Student: The target is an HTH asnC-type domain-containing protein from Gemmatimonadota.

Target sequence: MLDAVDRRLLALLQADARLGYLELGEAVGLSGPAAYQRVRKLEESGVLTGYHAAVRPGAVGRPLVAFLRVVPAAAADLRRIEETWRAMPEVAECHLLTGTVGYLVKLRLGEIVELEGHLDALRRSGCAVTVEIAVATPFERGAVPVA

Starting binder sequence: RQVTIKRGGMTNQEVDQQILEILKEYIGKSLLDLRYRRDKEKNVEIYRFQFEDELLIVIVDDN

Tutor: The structures and outcomes we discuss are all computational predictions, not measurements.

Student: What happens in the first round, with R35K?

Tutor: It scores level with the parent sequence, which stays as it is. Arg35, on the binder's second strand, forms salt bridges with the target's Glu116 and Asp120 but lies near its like-charged Arg123. Lysine keeps only the bridge to Asp120 and avoids Arg123, so the loss and the relief may cancel.

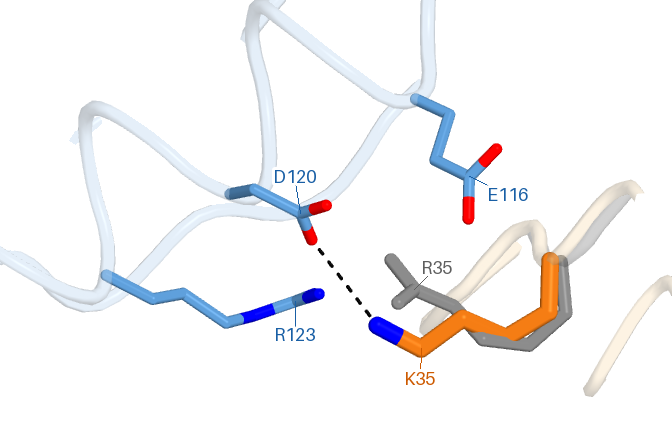
R35K near the target's Glu116, Asp120 and Arg123, with the old side chain gray, the new one orange and target residues blue. In every panel, a dashed line is a polar contact in that particular model; the text goes by what most predictions agree on, which may be fewer bonds.

Student: And L34H, next door?

Tutor: It underperforms in silico and is dropped. The binder's Leu34 rests against Glu116 on a target helix, while histidine touches the target's Ile112 instead. That stretch of helix is largely hydrophobic, so a polar ring is probably a poor match.

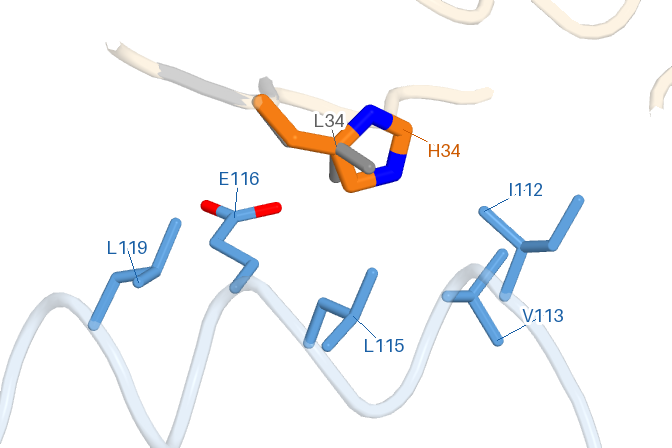
L34H beside the target's Ile112, Val113, Leu115, Glu116 and Leu119.

Student: What about L34W?

Tutor: Predicted affinity is far lower, so leucine stays. Tryptophan reaches well beyond Glu116, to the target's Ile112, Val113, Leu115 and Leu119. However, the backbone hydrogen bonds from the binder's Leu31 and Leu32 to the target's Val131 and Arg123 disappear. The bulky ring seems to win its contacts by pushing the strand out of place.

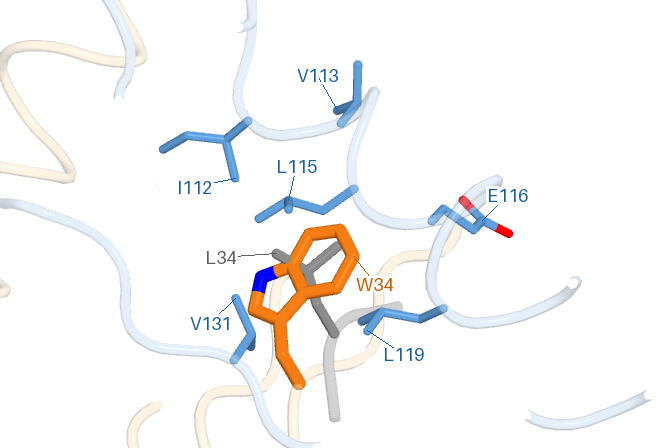
L34W with the target's helix from Ile112 to Leu119, and its Val131.

Student: How does L34F fare?

Tutor: It comes out ahead in the prediction and becomes the parent sequence. Phenylalanine keeps leucine's contact with the target's Glu116 and adds Ile112, Val113 and Leu115, with the strand's hydrogen bonds intact. It appears to suit the site by being broader than leucine, less polar than histidine and smaller than tryptophan.

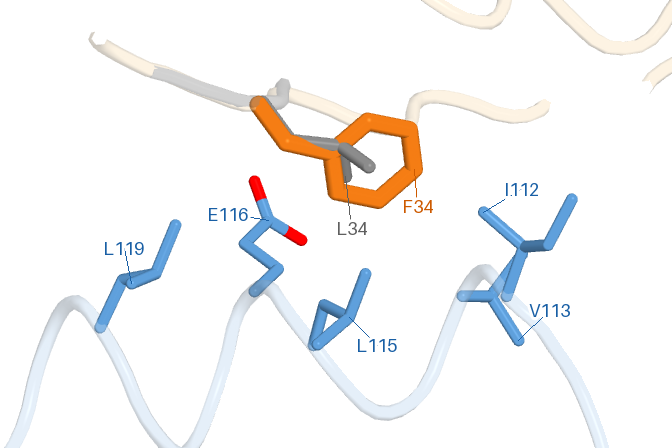
L34F alongside the target's Ile112, Val113, Leu115, Glu116 and Leu119.

Student: What does L32S do on that background?

Tutor: It outperforms the parent sequence in silico and is carried forward. Leucine and serine at this position in the binder's second strand both bond to the target's Arg123 through the backbone. The new feature is nearby, a hydrogen bond from the binder's Ser30 to the target's Glu132. Perhaps shedding a hydrophobic side chain with no packing role lets this segment settle.

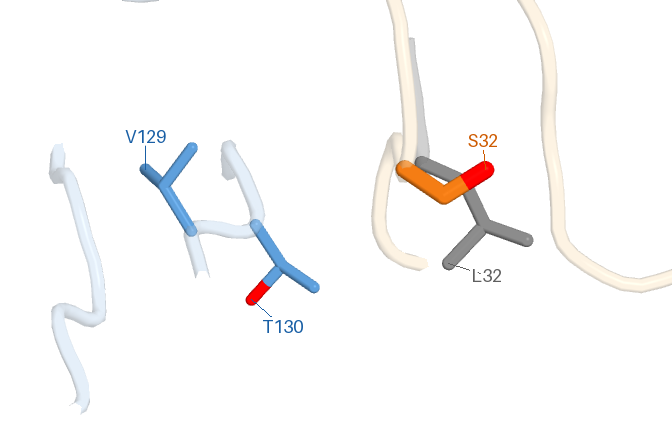
L32S near the target's Val129 and Thr130.

Student: Next is Y36F, farther along the strand.

Tutor: The prediction is essentially unchanged, and the edit is not kept. Either ring lies against the target's Val113, and the binder's backbone still hydrogen-bonds to the target's Glu116. The tyrosine hydroxyl seems to contribute little.

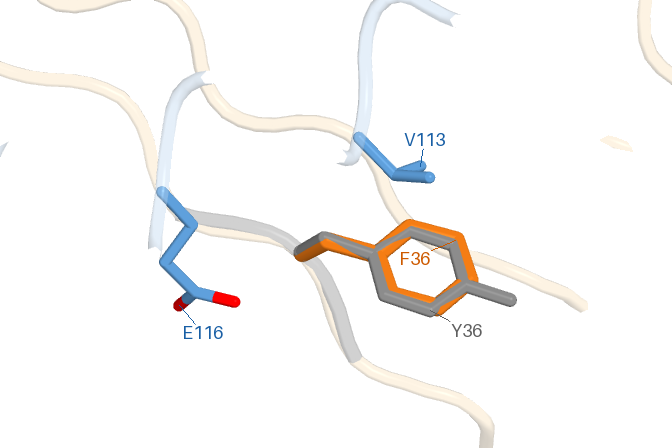
Y36F next to the target's Val113 and Glu116.

Student: What comes of D16H/D33N?

Tutor: The pair scores far below the parent sequence and is discarded. Asp16, on the binder's first helix, hydrogen-bonds to the backbone of the target's Ile112, near the start of a helix, where a carboxylate is typically at home. Histidine loses that bond and leans on the target's Glu111, while the binder's Asn12 and Gln13 lose their bonds to the target's Glu111 and Gly61. Meanwhile, Asn33 reduces the binder's salt bridge with the target's Arg123 to a hydrogen bond. Either edit could be costly.

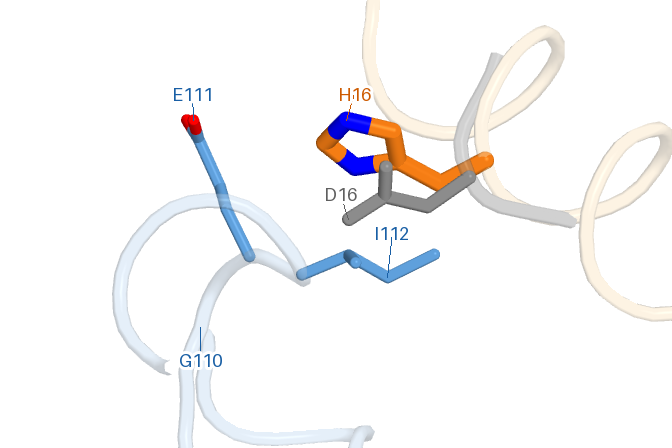
D16H beside the target's Gly110, Glu111 and Ile112.

Student: And S32D/F34Y?

Tutor: This falls far behind in the prediction, so neither edit stays. The binder's Asp32 only grazes the target's Arg123, losing serine's backbone bond. Tyr34 hydrogen-bonds to the backbone of the target's Ile112 and trades its Val113 for Leu119. The binder also loses its strand pairing with Val131, its Ser30 bond to Glu132 and its Arg35 bridge to Glu116. The added charge or the added hydroxyl may displace the strand, but their effects cannot be separated.

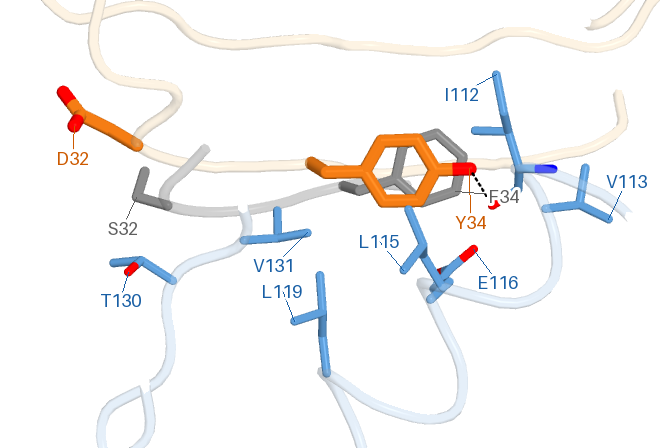
S32D/F34Y with the target's helix from Ile112 to Leu119, and its Thr130 and Val131.

Student: What about Q2I?

Tutor: Predicted affinity is about the same, and the parent sequence stands. Position 2 is on the binder's first strand, where neither glutamine nor isoleucine makes lasting contact with the target.

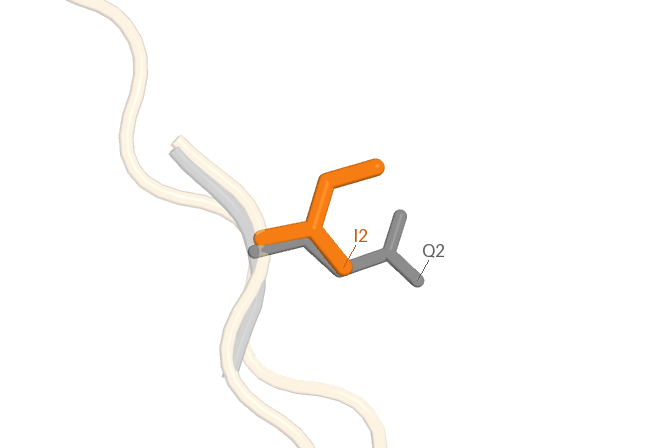
Q2I, with no target residue near enough to be drawn.

Student: What happens with F34L, now that the binder has Ser32?

Tutor: It scores below the parent sequence, so phenylalanine remains. Leucine touches only the target's Leu115, giving up Ile112, Val113 and Glu116. This supports the idea that the ring's broad coverage of the helix matters, with either leucine or serine at binder position 32.

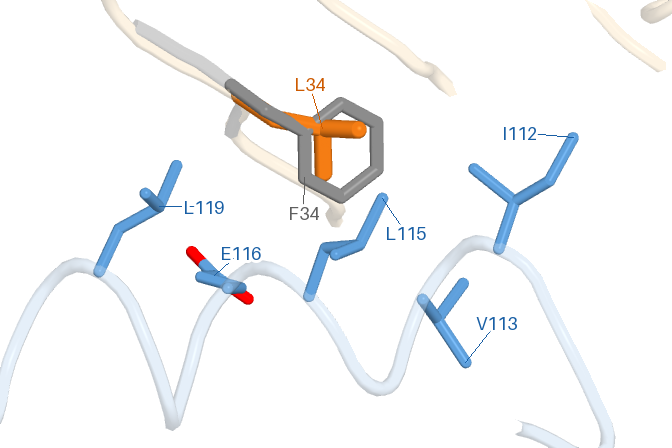
F34L facing the target's Ile112, Val113, Leu115, Glu116 and Leu119.

Student: How does L20F turn out?

Tutor: It underperforms in silico and is set aside. Leu20, on the binder's helix, nestles against the target's Leu64. Phenylalanine also reaches the target's Ile112, but the binder's Gln13 loses its hydrogen bond to the backbone of the target's Gly110. The larger side chain may nudge the helix away from that anchor.

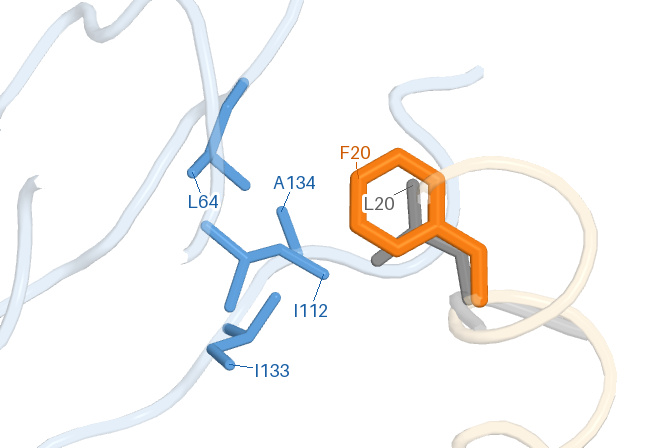
L20F among the target's Leu64, Ile112, Ile133 and Ala134.

Student: And L31F/Y36F?

Tutor: Predicted affinity is higher, and both edits enter the parent sequence. Like leucine, the binder's Phe31 pairs backbones with the target's Val131 and contacts Val131 and Ile133, but it also extends to Leu115. Phe36 keeps tyrosine's contacts. The binder's Leu20 replaces its Leu23 against the target's Ile133, and Ser32 loses its bond to the target's Arg123. Since Y36F alone made no real difference, the gain probably comes from Phe31 filling the hydrophobic space between the target's strand and helix.

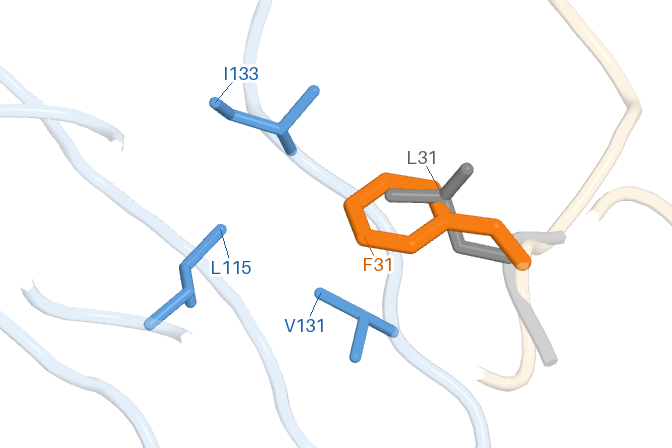
L31F with the target's Leu115, Val131 and Ile133.

Student: What does F31L/F34L give?

Tutor: It comes out behind in the prediction, and both rings stay. The binder's Leu31 preserves the strand pairing but no longer reaches the target's Leu115 or Ile133, while Leu34 touches only Leu115. The returning bond from the binder's Ser32 to the target's Arg123 apparently cannot make up for the thinner packing. F34L was already unfavorable alone, so the share due to F31L is unclear.

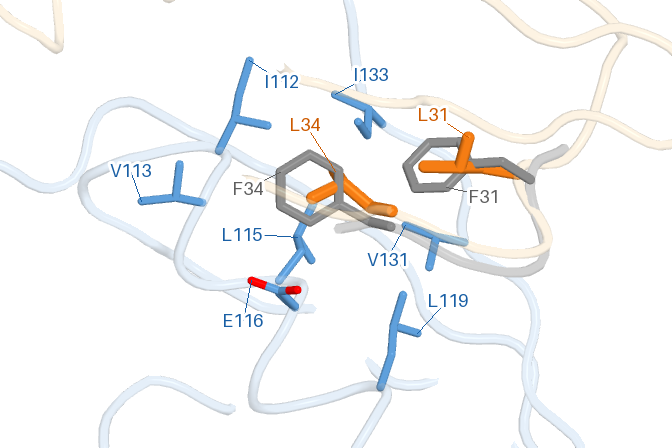
F31L/F34L with the target's helix from Ile112 to Leu119, and its Val131 and Ile133.

Student: Next comes I19L/D33P.

Tutor: That scores below the parent sequence and is not retained. On the binder's helix, Leu19 contacts the target's Ile112 just as isoleucine does. Pro33 forfeits the salt bridge to the target's Arg123, and the binder's Phe36 loses its backbone bond to the target's Glu116, although Ser32 finds the target's Val129 and Thr130. Proline, uncharged and awkward in a strand, is the likelier cause, but neither edit is tested alone.

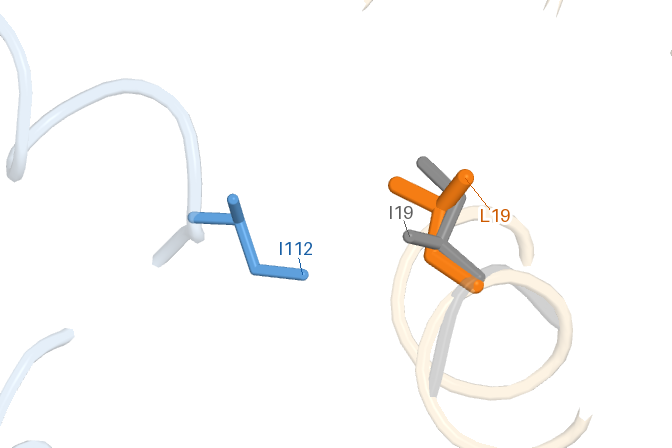
I19L beside the target's Ile112.

Student: What about Y47R?

Tutor: It performs on a par with the parent sequence in silico, so tyrosine stays. Tyr47, on the binder's third strand, covers the target's Ile112 and Val113. Arginine holds only Val113, presumably through its long aliphatic stem, and the binder's Leu20 slips off the target's Ile133. The contacts don't explain why these losses cost so little.

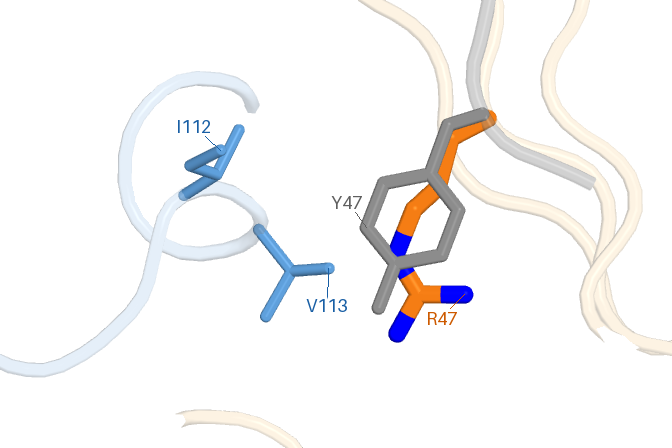
Y47R near the target's Ile112 and Val113.

Student: And K24I?

Tutor: Predicted affinity hardly moves, and the parent sequence is unchanged. Lysine and isoleucine at this spot on the binder's helix both lie against the target's Val135, though the binder's Leu20 again loses the target's Ile133. Lysine's carbon chain may already supply enough nonpolar surface.

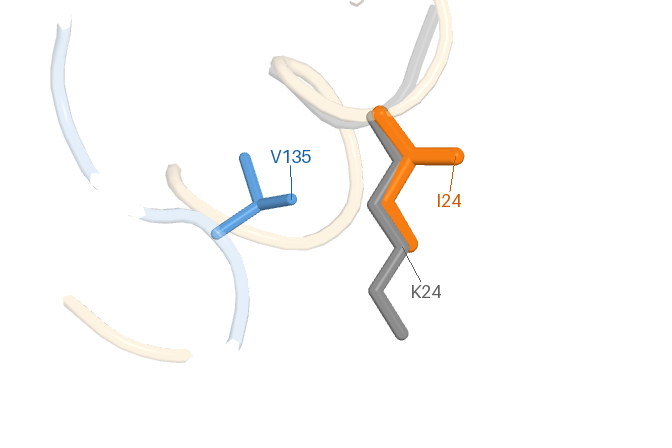
K24I next to the target's Val135.

Student: How does L20P/K24E do?

Tutor: It underperforms by a wide margin in silico and is dropped. Where leucine sat against the target's Leu64 and Ile133, the binder's Pro20 merely brushes Leu64 and Val135. Glu24 keeps lysine's contact with Val135. Earlier in the binder's helix, Asn12 and Gln13 lose the target's Glu111 and Pro63, respectively, and Asp16 ends up near the like-charged Glu111. A helix distorted by proline would fit this, though the charge reversal may contribute.

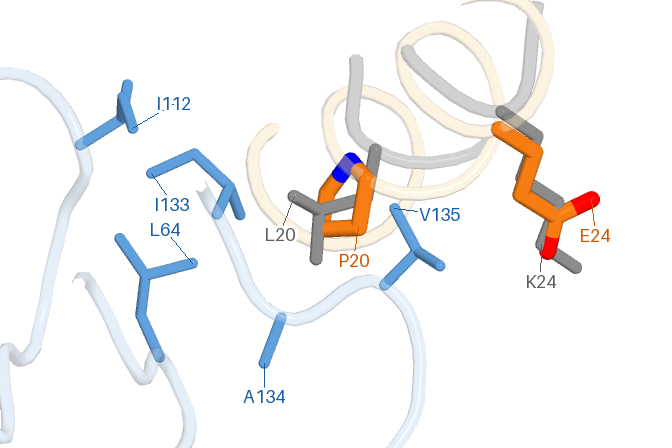
L20P/K24E with the target's Leu64, Ile112, Ile133, Ala134 and Val135.

Student: What happens with D16K/F36M?

Tutor: Predicted affinity drops sharply, so neither is kept. The binder's Lys16 forms a salt bridge with the target's Glu111 but loses aspartate's bond to the Ile112 backbone. The binder's Asn12 lets go of Glu111, and Gln13 of the target's Pro63. Met36 preserves the contacts with the target's Val113 and Glu116. The pattern resembles the round containing D16H, which points toward losing Asp16, although both rounds involve a second edit.

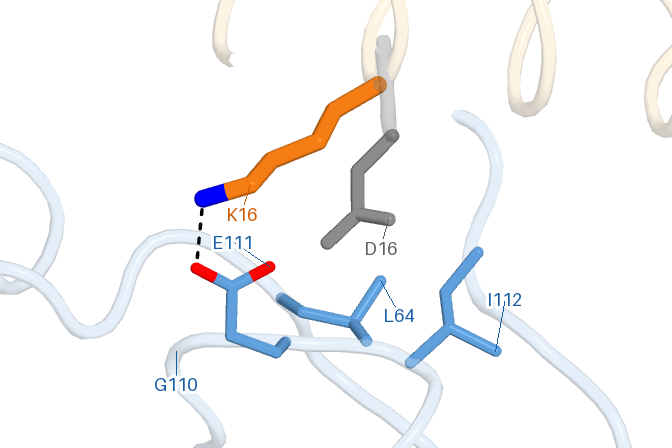
D16K near the target's Leu64, Gly110, Glu111 and Ile112.

Student: And F31Y/Y47F?

Tutor: It lands far behind in the prediction and is also discarded. The binder's Phe47 keeps tyrosine's contacts with the target's Ile112 and Val113. Tyr31, however, abandons the target's Leu115, Val131 and Ile133, along with the strand pairing, and touches Thr130 instead. The binder's Ser30 also loses its bond to the target's Glu132. A hydroxyl is plausibly unwelcome in that hydrophobic space, though Y47F cannot be ruled out.

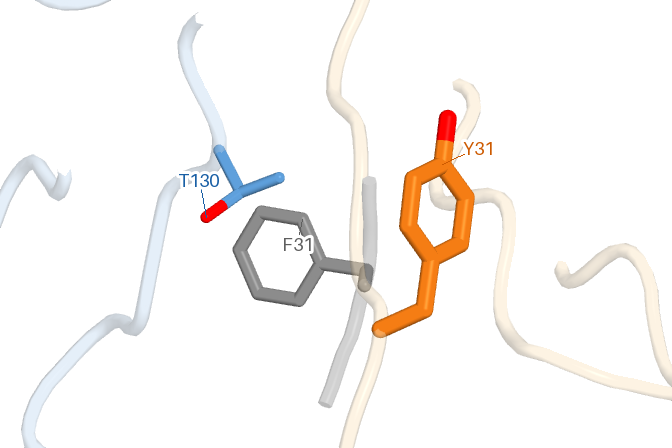
F31Y near the target's Thr130, with the old binder laid onto the new pose.

Student: Which design is best overall?

Tutor: The one carrying L31F/L32S/L34F/Y36F. It scores far above the starting binder, and its interface is predicted with confidence.

Final binder sequence: RQVTIKRGGMTNQEVDQQILEILKEYIGKSFSDFRFRRDKEKNVEIYRFQFEDELLIVIVDDN

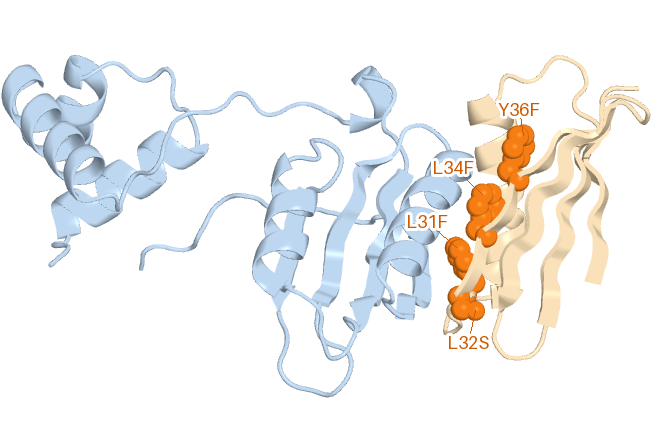
The whole final complex, with the target pale blue, the binder pale orange and side chains that differ from the start as orange spheres.

Student: So what does this target want from a binder?

Tutor: The predictions favor a binder strand that pairs with the target's Val131 and presents phenylalanines at positions 31 and 34, covering the target's Ile112, Val113, Leu115, Val131 and Ile133. Between them, they prefer serine to leucine at 32. The binder's Asp33 complements the target's Arg123, and arginine or lysine at 35 meets the target's Asp120.

On the binder's helix, the predictions favor keeping Asp16 for the target's Ile112 backbone, with Asn12 and Gln13 as neighboring hydrogen-bond partners, and Leu20 against the target's Leu64. Binder positions 2, 24, 36 and 47 tolerate the single edits tried.

They disfavor histidine or tryptophan at binder position 34 and phenylalanine at 20. Paired edits also argue, less conclusively, against tyrosine at 31 or 34, aspartate at 32, proline at 20 or 33, and replacing Asp16. Extra hydrophobic contact appears to help when it leaves the binder's hydrogen bonds to the target's backbone in place.